# Side-chain swaps in a nanobody against a streptococcal cysteine hydrolase family protein

The target, a cysteine hydrolase family protein from Streptococcus: MTRALLVVDIQQALIDLEPTNKDTYLAKVDKAIAHFRERGEEVIFVQHTEDDRELLALNSKGWQLYAGLDVRKDDKIIRKYFNSAFRKTNLESYLKEKAIDHLVVCGMQVEYCINATLTVGFEKEINLTVLSDAVTTYDRDNMTGQAIMGFYNQTIWPNFAKVIPTDRLN

The starting nanobody, numbered sequentially along its chain: QVQLQESGGGLVQPGGSLRLSCAASGSTIINKWVGWYRQAPGKQREPVAISVNVNLTWYAEPVKGRFTISRDNAQNKVYLQMNSLKPEDTAVYYCWLKPGPFSPGSWGQGTQVTVSS

Predicted structure:
């Protein structure tokens, strides 16, 4: 049984927009990455990519993985074009090649790419863990980012995954 | 189908100010990302200012402290106050609306801003 850390869409433009709990969130992501590296476990980065002229257009400054992330030369980077990290990407084939059957997930945004990726991963019978304090999103006009995170962590994701704070990683 | 109509562009001397307006129709701007991009001659279109909600804004580094984005959700309008204008701010400015961070944006036709002495 082999697991990997999946780090979803932590990209410069999205961090520049100051997601909820930004500094604490990034510290928890850093801790998760360090934990996986210390154990010799795979760290996979997912990079949302959009058409020219969009915020996350390929090769734009905003598209780059956040400069503060511990990204290594040999890390697998999955380029995605839809909310789910699985849709029309080589993520599933890569996991099978590496015999990875457990994904530990962190990143953003809770109600978009994280939720889509967890839902698809569940349907593919992949064992899932979500780091409840290493996910984030933004406030909306009528709902806080904190409320969104609470709803998914407490109500939705326990149906699909083990939901734990980063400090409880084994 | 969203339609975005920009206004307020023009010719201005360095150090001057302009206020751009964008009226949205066919969709509310509530809970949507709205903003301004610009395209200078021979360059790619780049983001200038983004309003995620009434309280959360982002600015490109060259315009921080000089430009202010605001939104009026009730009137379905987006504004860009541009102060201390420089020749390098010369560009066509496009109003932009994005239903969510990972959906394609909609664009206005653009309004020309020219800063020259």
């Amino acid at each position: 049984m082999t697991r990997a850390l999946l780090v979803v869409d932590i990209q410069q433009a999205l961090i520049d927009l100051e997601p909820t709990n930004k500094d604490t969130y990034l510290a928890k992501v850093d801790k998760a990455i360090a934990h996986f590296r210390e154990r010799g476990e795979e760290v996979i980065f997912v990079q949302h990519t959009e058409d020219d002229r969009e915020l996350l257009a390929l090769n734009s400054k905003g598209w780059q993985l956040y400069a503060g992330l511990d990204v290594r030369k040999d890390d697998k980077i999955i380029r995605k074009y839809f909310n789910s990290a699985f849709r029309k990407t080589n993520l599933e084939s890569y996991l099978k090649e590496k015999a990875i059957d457990h994904l530990v997930v962190c990143g953003m945004q809770v109600e978009y790419c994280i939720n889509a990726t967890l839902t698809v991963g569940f349907e593919k019978e992949i064992n899932l863990t979500v780091l409840s304090d290493a996910v984030t999103t933004y406030d909306r006009d009528n709902m806080t980012g904190q409320a969104i995170m609470g709803f998914y962590n407490q109500t939705i994701w326990p149906n699909f995954a083990k939901v734990i704070p980063t400090d409880r990683l084994n | 189908q969203v339609q975005l109509q920009e206004s307020g562009g023009g010719l201005v001397q360095p150090g001057g100010s302009l206020r751009l307006s964008c009226a949205a129709s066919g969709s509310t701007i509530i809970n949507k990302w709205v903003g301004w991009y610009r395209q200078a001659p021979g360059k790619q279109r780049e983001p200038v200012a983004i309003s995620v909600n009434v309280n959360l804004t982002w600015y490109a580094e060259p315009v921080k402290g000089r430009f202010t984005i605001s939104r009026d959700n009730a009137q379905n309008k987006v504004y860009l106050q541009m102060n201390s204008l420089k020749p390098e701010d010369t560009a066509v400015y496009y109003c932009w609306l994005k239903p969510g961070p990972f959906s394609p944006g909609s664009w206005g036709q653009g309004t020309q801003v020219t800063v020259s002495s």

All structures and outcomes here were predicted by computer, and none was measured experimentally.

## Round 1: Trp33 to Phe and Pro101 to Trp

Swapping Trp33 to Phe in CDR1 and Pro101 to Trp in CDR3 was computed to be favorable relative to the starting nanobody. Trp33 had rested against the target's Leu17, Leu55 and Tyr138, whereas the smaller Phe kept only Tyr138. Pro101 had touched the target's Gln109 and Tyr112. The large indole replacing it reached Leu14, His48, Leu55 and Leu56, and the residue hydrogen-bonded to Gln109 and, through its backbone, to His48. Either swap could have supplied the gain, and both were carried forward.

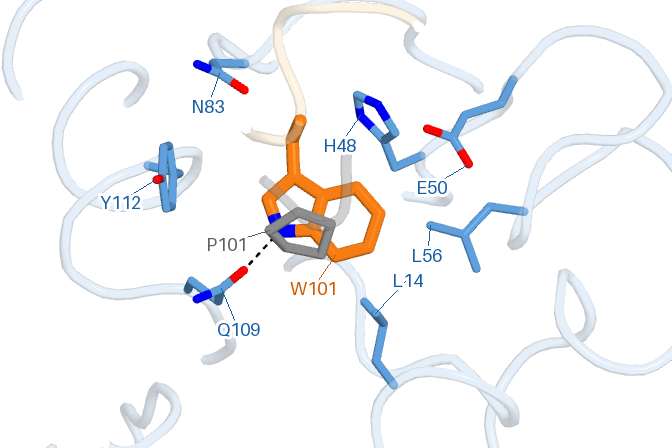
Pro101 to Trp near the target's Leu14, His48 and Gln109, with the old binder overlaid on the new pose, the old side chain gray, the new one orange and target residues blue. These views use one predicted model apiece and draw its polar contacts as dashes; the discussion ignores those that don't recur across predictions.

## Round 2: Ser103 to Ala

Changing Ser103 to Ala in CDR3 left the ranking about level with the best design so far. Neither residue made lasting contact with the target, so the hydroxyl probably had little to offer the interface. Ser103 stayed.

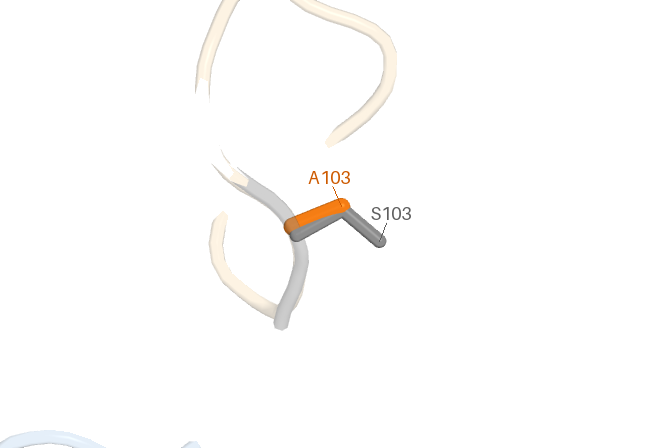
Ser103 to Ala, with no target residue near enough to be drawn.

## Round 3: Ile30 to Glu, Phe33 to Tyr and Leu56 to Ile

With Ile30 to Glu and Phe33 to Tyr in CDR1, plus Leu56 to Ile in CDR2, the design ranked worse. Ile30 had only grazed the target's Asp141, and Glu brought a like charge up against it. Tyr33 traded contact with the target's Tyr138 for a hydrogen bond to Gln109, while binder residue 56 moved from Glu18 to Asp139. The binder's Asn31 also lost its hydrogen bond to Asn142. Repulsion or lost aromatic contact might have contributed, but the effects could not be separated. All three swaps were dropped.

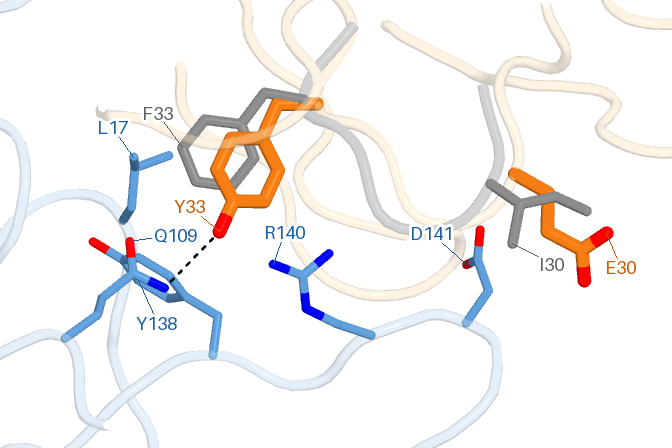
Phe33 to Tyr and Ile30 to Glu, with the target's Leu17, Gln109, Tyr138, Arg140 and Asp141.

## Round 4: Phe102 to Leu, Pro104 to Lys and Gly105 to Ala

Three CDR3 swaps, Phe102 to Leu, Pro104 to Lys and Gly105 to Ala, were together computed to be unfavorable. Residue 102 shifted from the target's Asn83 and Tyr112 to His48 and Cys113. Lys104 found no stable partner, although Pro104 had brushed the acidic Glu54. Ala105 lacked the backbone hydrogen bond that Gly had made to Glu54, and the binder's Trp101 lost its bond to Gln109. These losses may have outweighed new contacts elsewhere, including those with the target's Leu55. Nothing was kept.

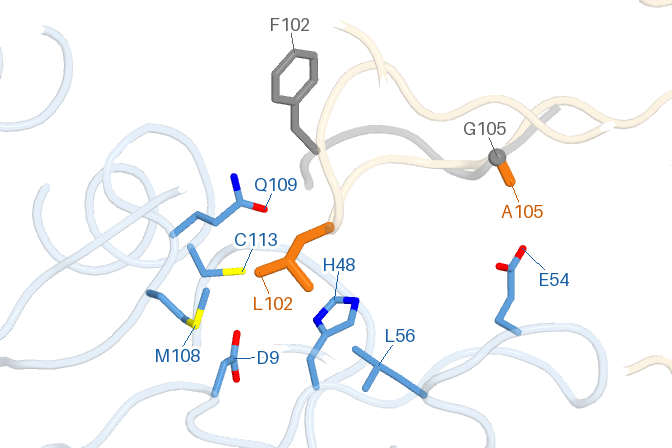
Phe102 to Leu and Gly105 to Ala near the target's His48, Glu54 and Cys113, with the old binder overlaid on the new pose.

## Round 5: Asn31 to Ala and Trp101 to Gln

Pairing Asn31 to Ala in CDR1 with Trp101 to Gln in CDR3 gave a design that ranked worse. Ala31 preserved backbone hydrogen bonds to the target's Arg140 and Asp141, but without an amide side chain it lost the further bonds to Asn142 and the Asp141 backbone. Gln101 only skimmed the site around the target's Leu14 and His48 that Trp had occupied. Both positions gave up contacts, so neither could take the blame alone. The best design so far was unchanged.

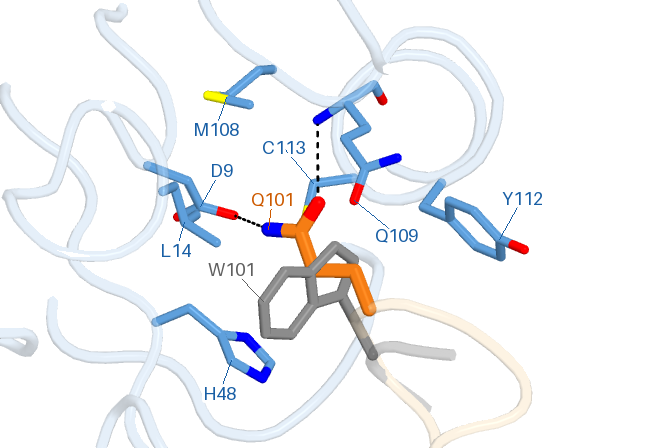
Trp101 to Gln among the target's Leu14, His48, Gln109 and Tyr112.

## Round 6: Trp101 to Pro

On its own, the CDR3 reversal Trp101 to Pro was computed to be roughly neutral. Pro touched the target's Leu14 and Gln109 without the hydrogen bonds Trp had made. However, the binder's neighboring Phe102 picked up the target's Leu14 and Leu56, perhaps compensating. This design differed from the start only by Phe33, which suggested that Phe33 mattered in round 1 and that the many contacts of Trp101 overstated its value. Trp101 nevertheless remained.

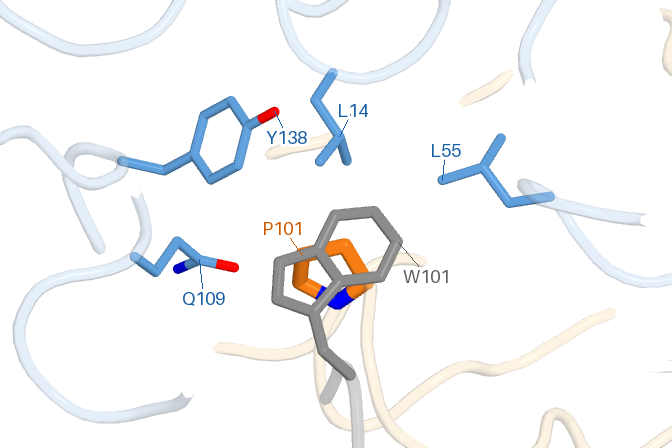
Trp101 to Pro beside the target's Leu14, Leu55, Gln109 and Tyr138, with the old binder overlaid on the new pose.

## Round 7: Asn31 to Asp, Ile50 to Leu and Gly100 to Glu

The combination of Asn31 to Asp in CDR1, Ile50 to Leu in CDR2 and Gly100 to Glu in CDR3 ranked worse. Asp31 kept some hydrogen bonding to the target's Asp141, but placed a negative charge beside it and lost the bond to Asn142. Leu50 left the target's Leu17 for a faint contact with Leu55, and Glu100 found no consistent partner. Taken with round 5, this hinted that binder position 31 benefits from a neutral amide, though neither round isolated it. The swaps were discarded.

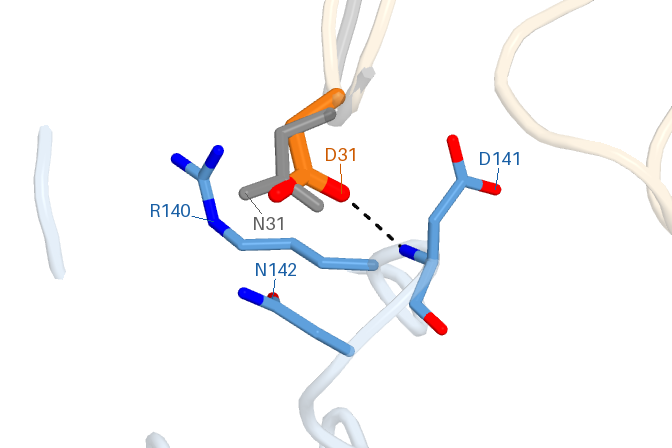
Asn31 to Asp beside the target's Arg140, Asp141 and Asn142.

## Round 8: Asn53 to Thr and Gly105 to Asn

Replacing Asn53 with Thr in CDR2 and Gly105 with Asn in CDR3 was computed to be favorable. Thr53 gave up a hydrogen bond to the backbone of the target's Asp139 and instead nestled against Asp139 and Arg140. Asn105 lay against the target's Glu54 and hydrogen-bonded to it with its side chain, where Gly had used its backbone. The binder's Phe33 also regained the target's Leu55. A closer fit at either target loop could explain the result, and both swaps entered the best design so far.

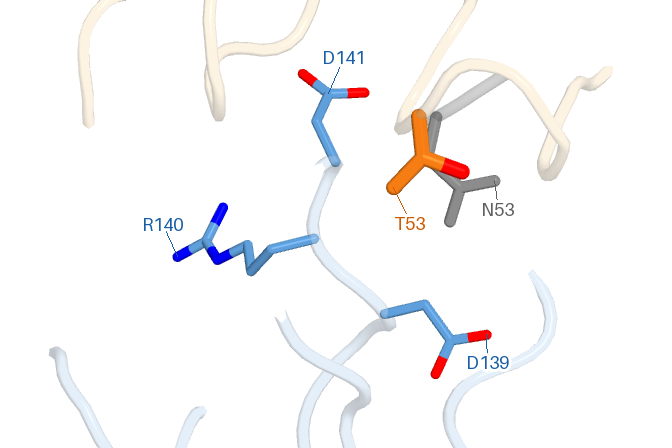
Asn53 to Thr next to the target's Asp139, Arg140 and Asp141.

## Round 9: Asn105 to Ser

The single CDR3 swap Asn105 to Ser ranked better. Ser hydrogen-bonded to the target's Glu54 through both its backbone and its hydroxyl, combining what Gly and Asn had each offered. Its short side chain probably let the backbone approach the carboxylate while still supplying a donor of its own. Ser105 was carried forward.

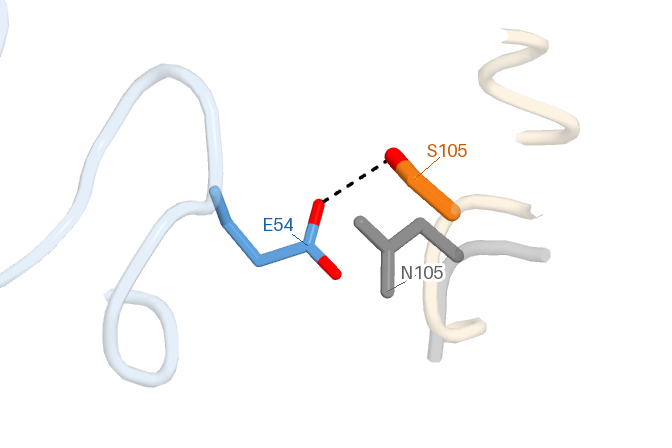
Asn105 to Ser beside the target's Glu54.

## Round 10: Phe33 to Arg, Trp58 to Asn and Ser105 to Thr

When Phe33 to Arg in CDR1 was combined with Trp58 to Asn in CDR2 and Ser105 to Thr in CDR3, the design ranked far worse. Phe33 had covered the target's Leu17, Leu55 and Tyr138, whereas the charged Arg made only glancing contact with Glu50 and Leu55. Asn58 hydrogen-bonded to the backbone of the target's Asp16 but no longer covered Leu17. Thr105 kept its side-chain bond to Glu54 and lost the backbone one, and the binder's Trp101 lost part of its hold. Removing two aromatic rings from a hydrophobic patch was a plausible cause, and none of the swaps was retained.

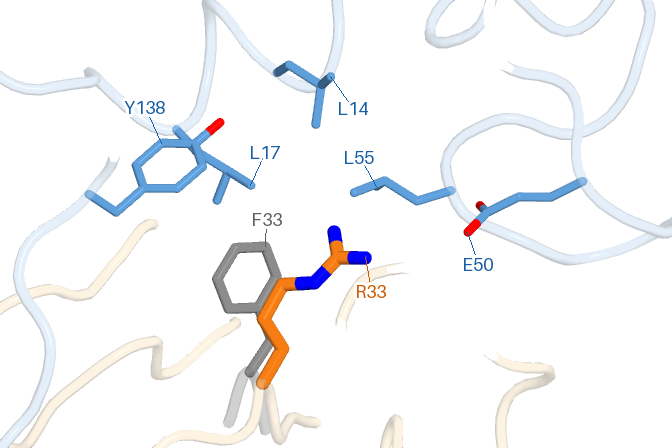
Phe33 to Arg among the target's Leu14, Leu17, Glu50, Leu55 and Tyr138.

## Round 11: Phe33 to Val and Lys98 to Asp

Phe33 to Val in CDR1, together with Lys98 to Asp in CDR3, was computed to be strongly unfavorable. The binder could not be placed reliably, so its new contacts were unknown. Lys98 had formed salt bridges with the target's Glu50 and Glu54, which Asp would be expected to repel. Val may also have been too short to span the patch under Phe33. Both swaps were set aside.

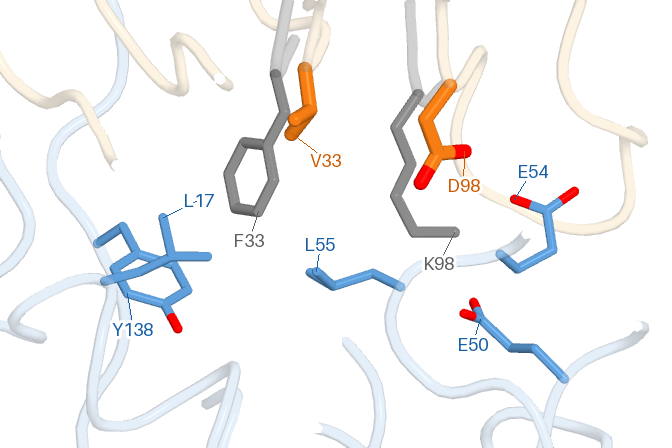
Phe33 to Val and Lys98 to Asp, with the target's Leu17, Glu50, Glu54, Leu55 and Tyr138.

## Round 12: Thr53 to Phe and Ser105 to Tyr

A design carrying Thr53 to Phe in CDR2 and Ser105 to Tyr in CDR3 ranked far worse. The modelled complex was again too uncertain to read contacts from. Thr53 had sat against the target's Asp139 and Arg140, and Ser105 against Glu54, so bulky rings may not have fitted these polar loops. The smaller residues stayed.

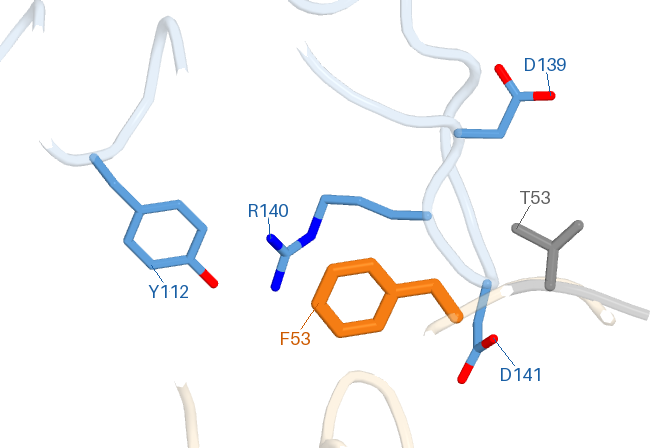
Thr53 to Phe near the target's Tyr112, Asp139, Arg140 and Asp141.

## Round 13: Phe33 to Trp, Val52 to Ala and Lys98 to Ala

Making Phe33 to Trp in CDR1, Val52 to Ala in CDR2 and Lys98 to Ala in CDR3 was computed to be highly unfavorable. Trp33 still met the target's Leu17 and Tyr138 but missed Leu55. Ala52 lost Val's contacts with Leu17 and Tyr138, and Ala98 could not form the salt bridges to Glu50 and Glu54. The binder's Trp101 also came away from His48. As in round 11, losing Lys98 coincided with a large drop, which suggested without proving that its charge was important. The best design so far stood.

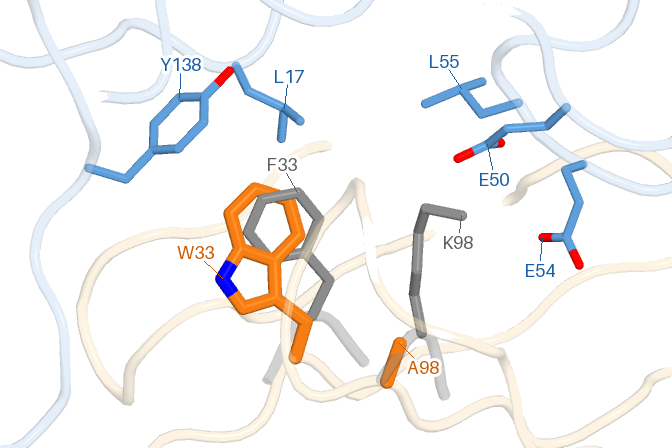
Phe33 to Trp and Lys98 to Ala, with the target's Leu17, Glu50, Glu54, Leu55 and Tyr138.

## Round 14: Ile30 to Glu and Phe33 to Met

Two CDR1 swaps, Ile30 to Glu and Phe33 to Met, ranked about the same as the best design so far. Met kept the target's Leu17 and Tyr138 while losing Leu55, so a flexible hydrophobic chain could apparently stand in for the ring. Glu30 leaned against the target's Asp141 with no evident penalty, casting doubt on repulsion as the explanation for round 3. Neither swap was adopted.

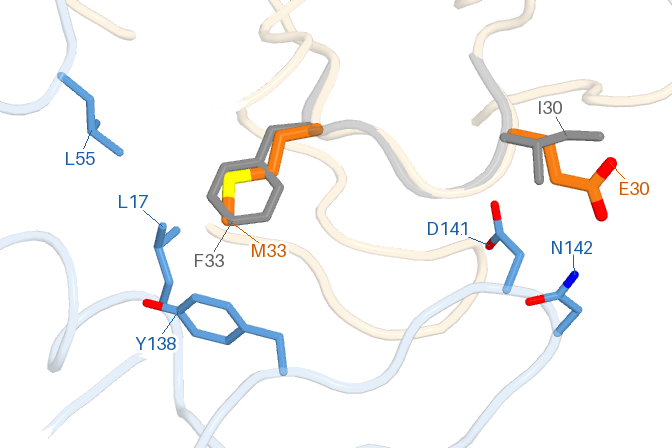
Phe33 to Met and Ile30 to Glu, with the target's Leu17, Leu55, Tyr138, Asp141 and Asn142.

## Round 15: Val52 to Ile, Asn55 to Asp and Phe102 to Ser

Val52 to Ile and Asn55 to Asp in CDR2, along with Phe102 to Ser in CDR3, produced a design that ranked better. Ile52 met the target's Leu17 and Tyr138 as Val had, perhaps filling the space more fully. Binder residue 55 had no persistent contact before or after. Phe102 had simply rested on the target's Asn83, whereas Ser hydrogen-bonded to both its backbone and side chain and touched Phe82. Those bonds offered a plausible explanation, though no swap was tested alone. All three were kept.

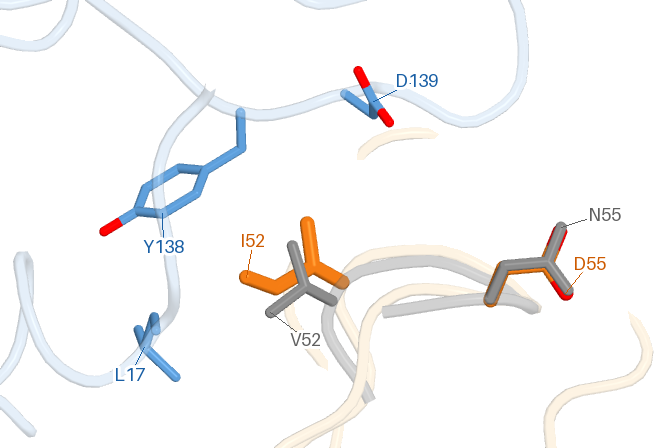
Val52 to Ile and Asn55 to Asp, with the target's Leu17, Tyr138 and Asp139.

## The resulting design

The round 15 design was the best overall and ranked far better than the start, with a confidently predicted interface. It carried Trp33 to Phe, Val52 to Ile, Asn53 to Thr, Asn55 to Asp, Pro101 to Trp, Phe102 to Ser and Gly105 to Ser.

Its sequence: QVQLQESGGGLVQPGGSLRLSCAASGSTIINKFVGWYRQAPGKQREPVAISITVDLTWYAEPVKGRFTISRDNAQNKVYLQMNSLKPEDTAVYYCWLKPGWSSPSSWGQGTQVTVSS

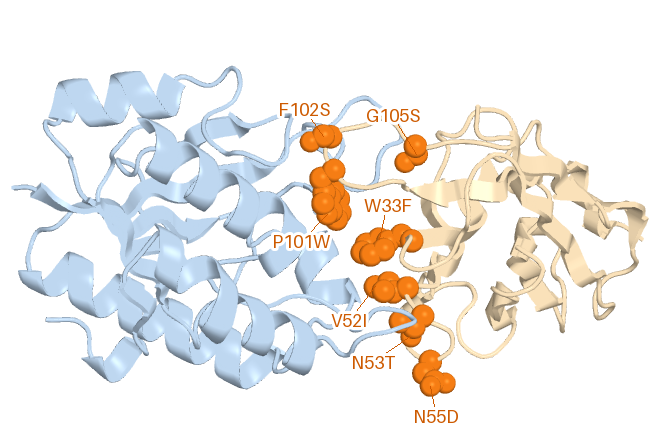
The whole final complex, with the target pale blue, the binder pale orange and side chains that differ from the start shown as orange spheres.

## What this target wants from a binder

The predictions favor hydrophobic cover over the target's Leu17, Leu55 and Tyr138, supplied by the binder's Phe33, Ile50, Ile52, Leu56 and Trp58. Met was tolerated at binder position 33. Trp101 filled the site around the target's Leu14 and His48, although Pro did about as well while Phe102 was present.

At the target's polar loops, the predictions favor complementary charges and compact hydrogen-bonding residues. The binder's Lys98 paired with Glu50 and Glu54, and Ser105, the clearest individual gain, bonded to Glu54. Ser102 engaged the target's Asn83. The loop from Asp139 to Asn142 was held by the binder's Asn31 and Thr53, with framework residues Arg71 and Asn73 also meeting Asp141.

The predictions argue against removing the binder's Lys98 or Asn31, putting short or charged side chains over the hydrophobic patch, and placing bulky rings at binder positions 53 and 105. These cautions came from combined swaps, so each remains an inference.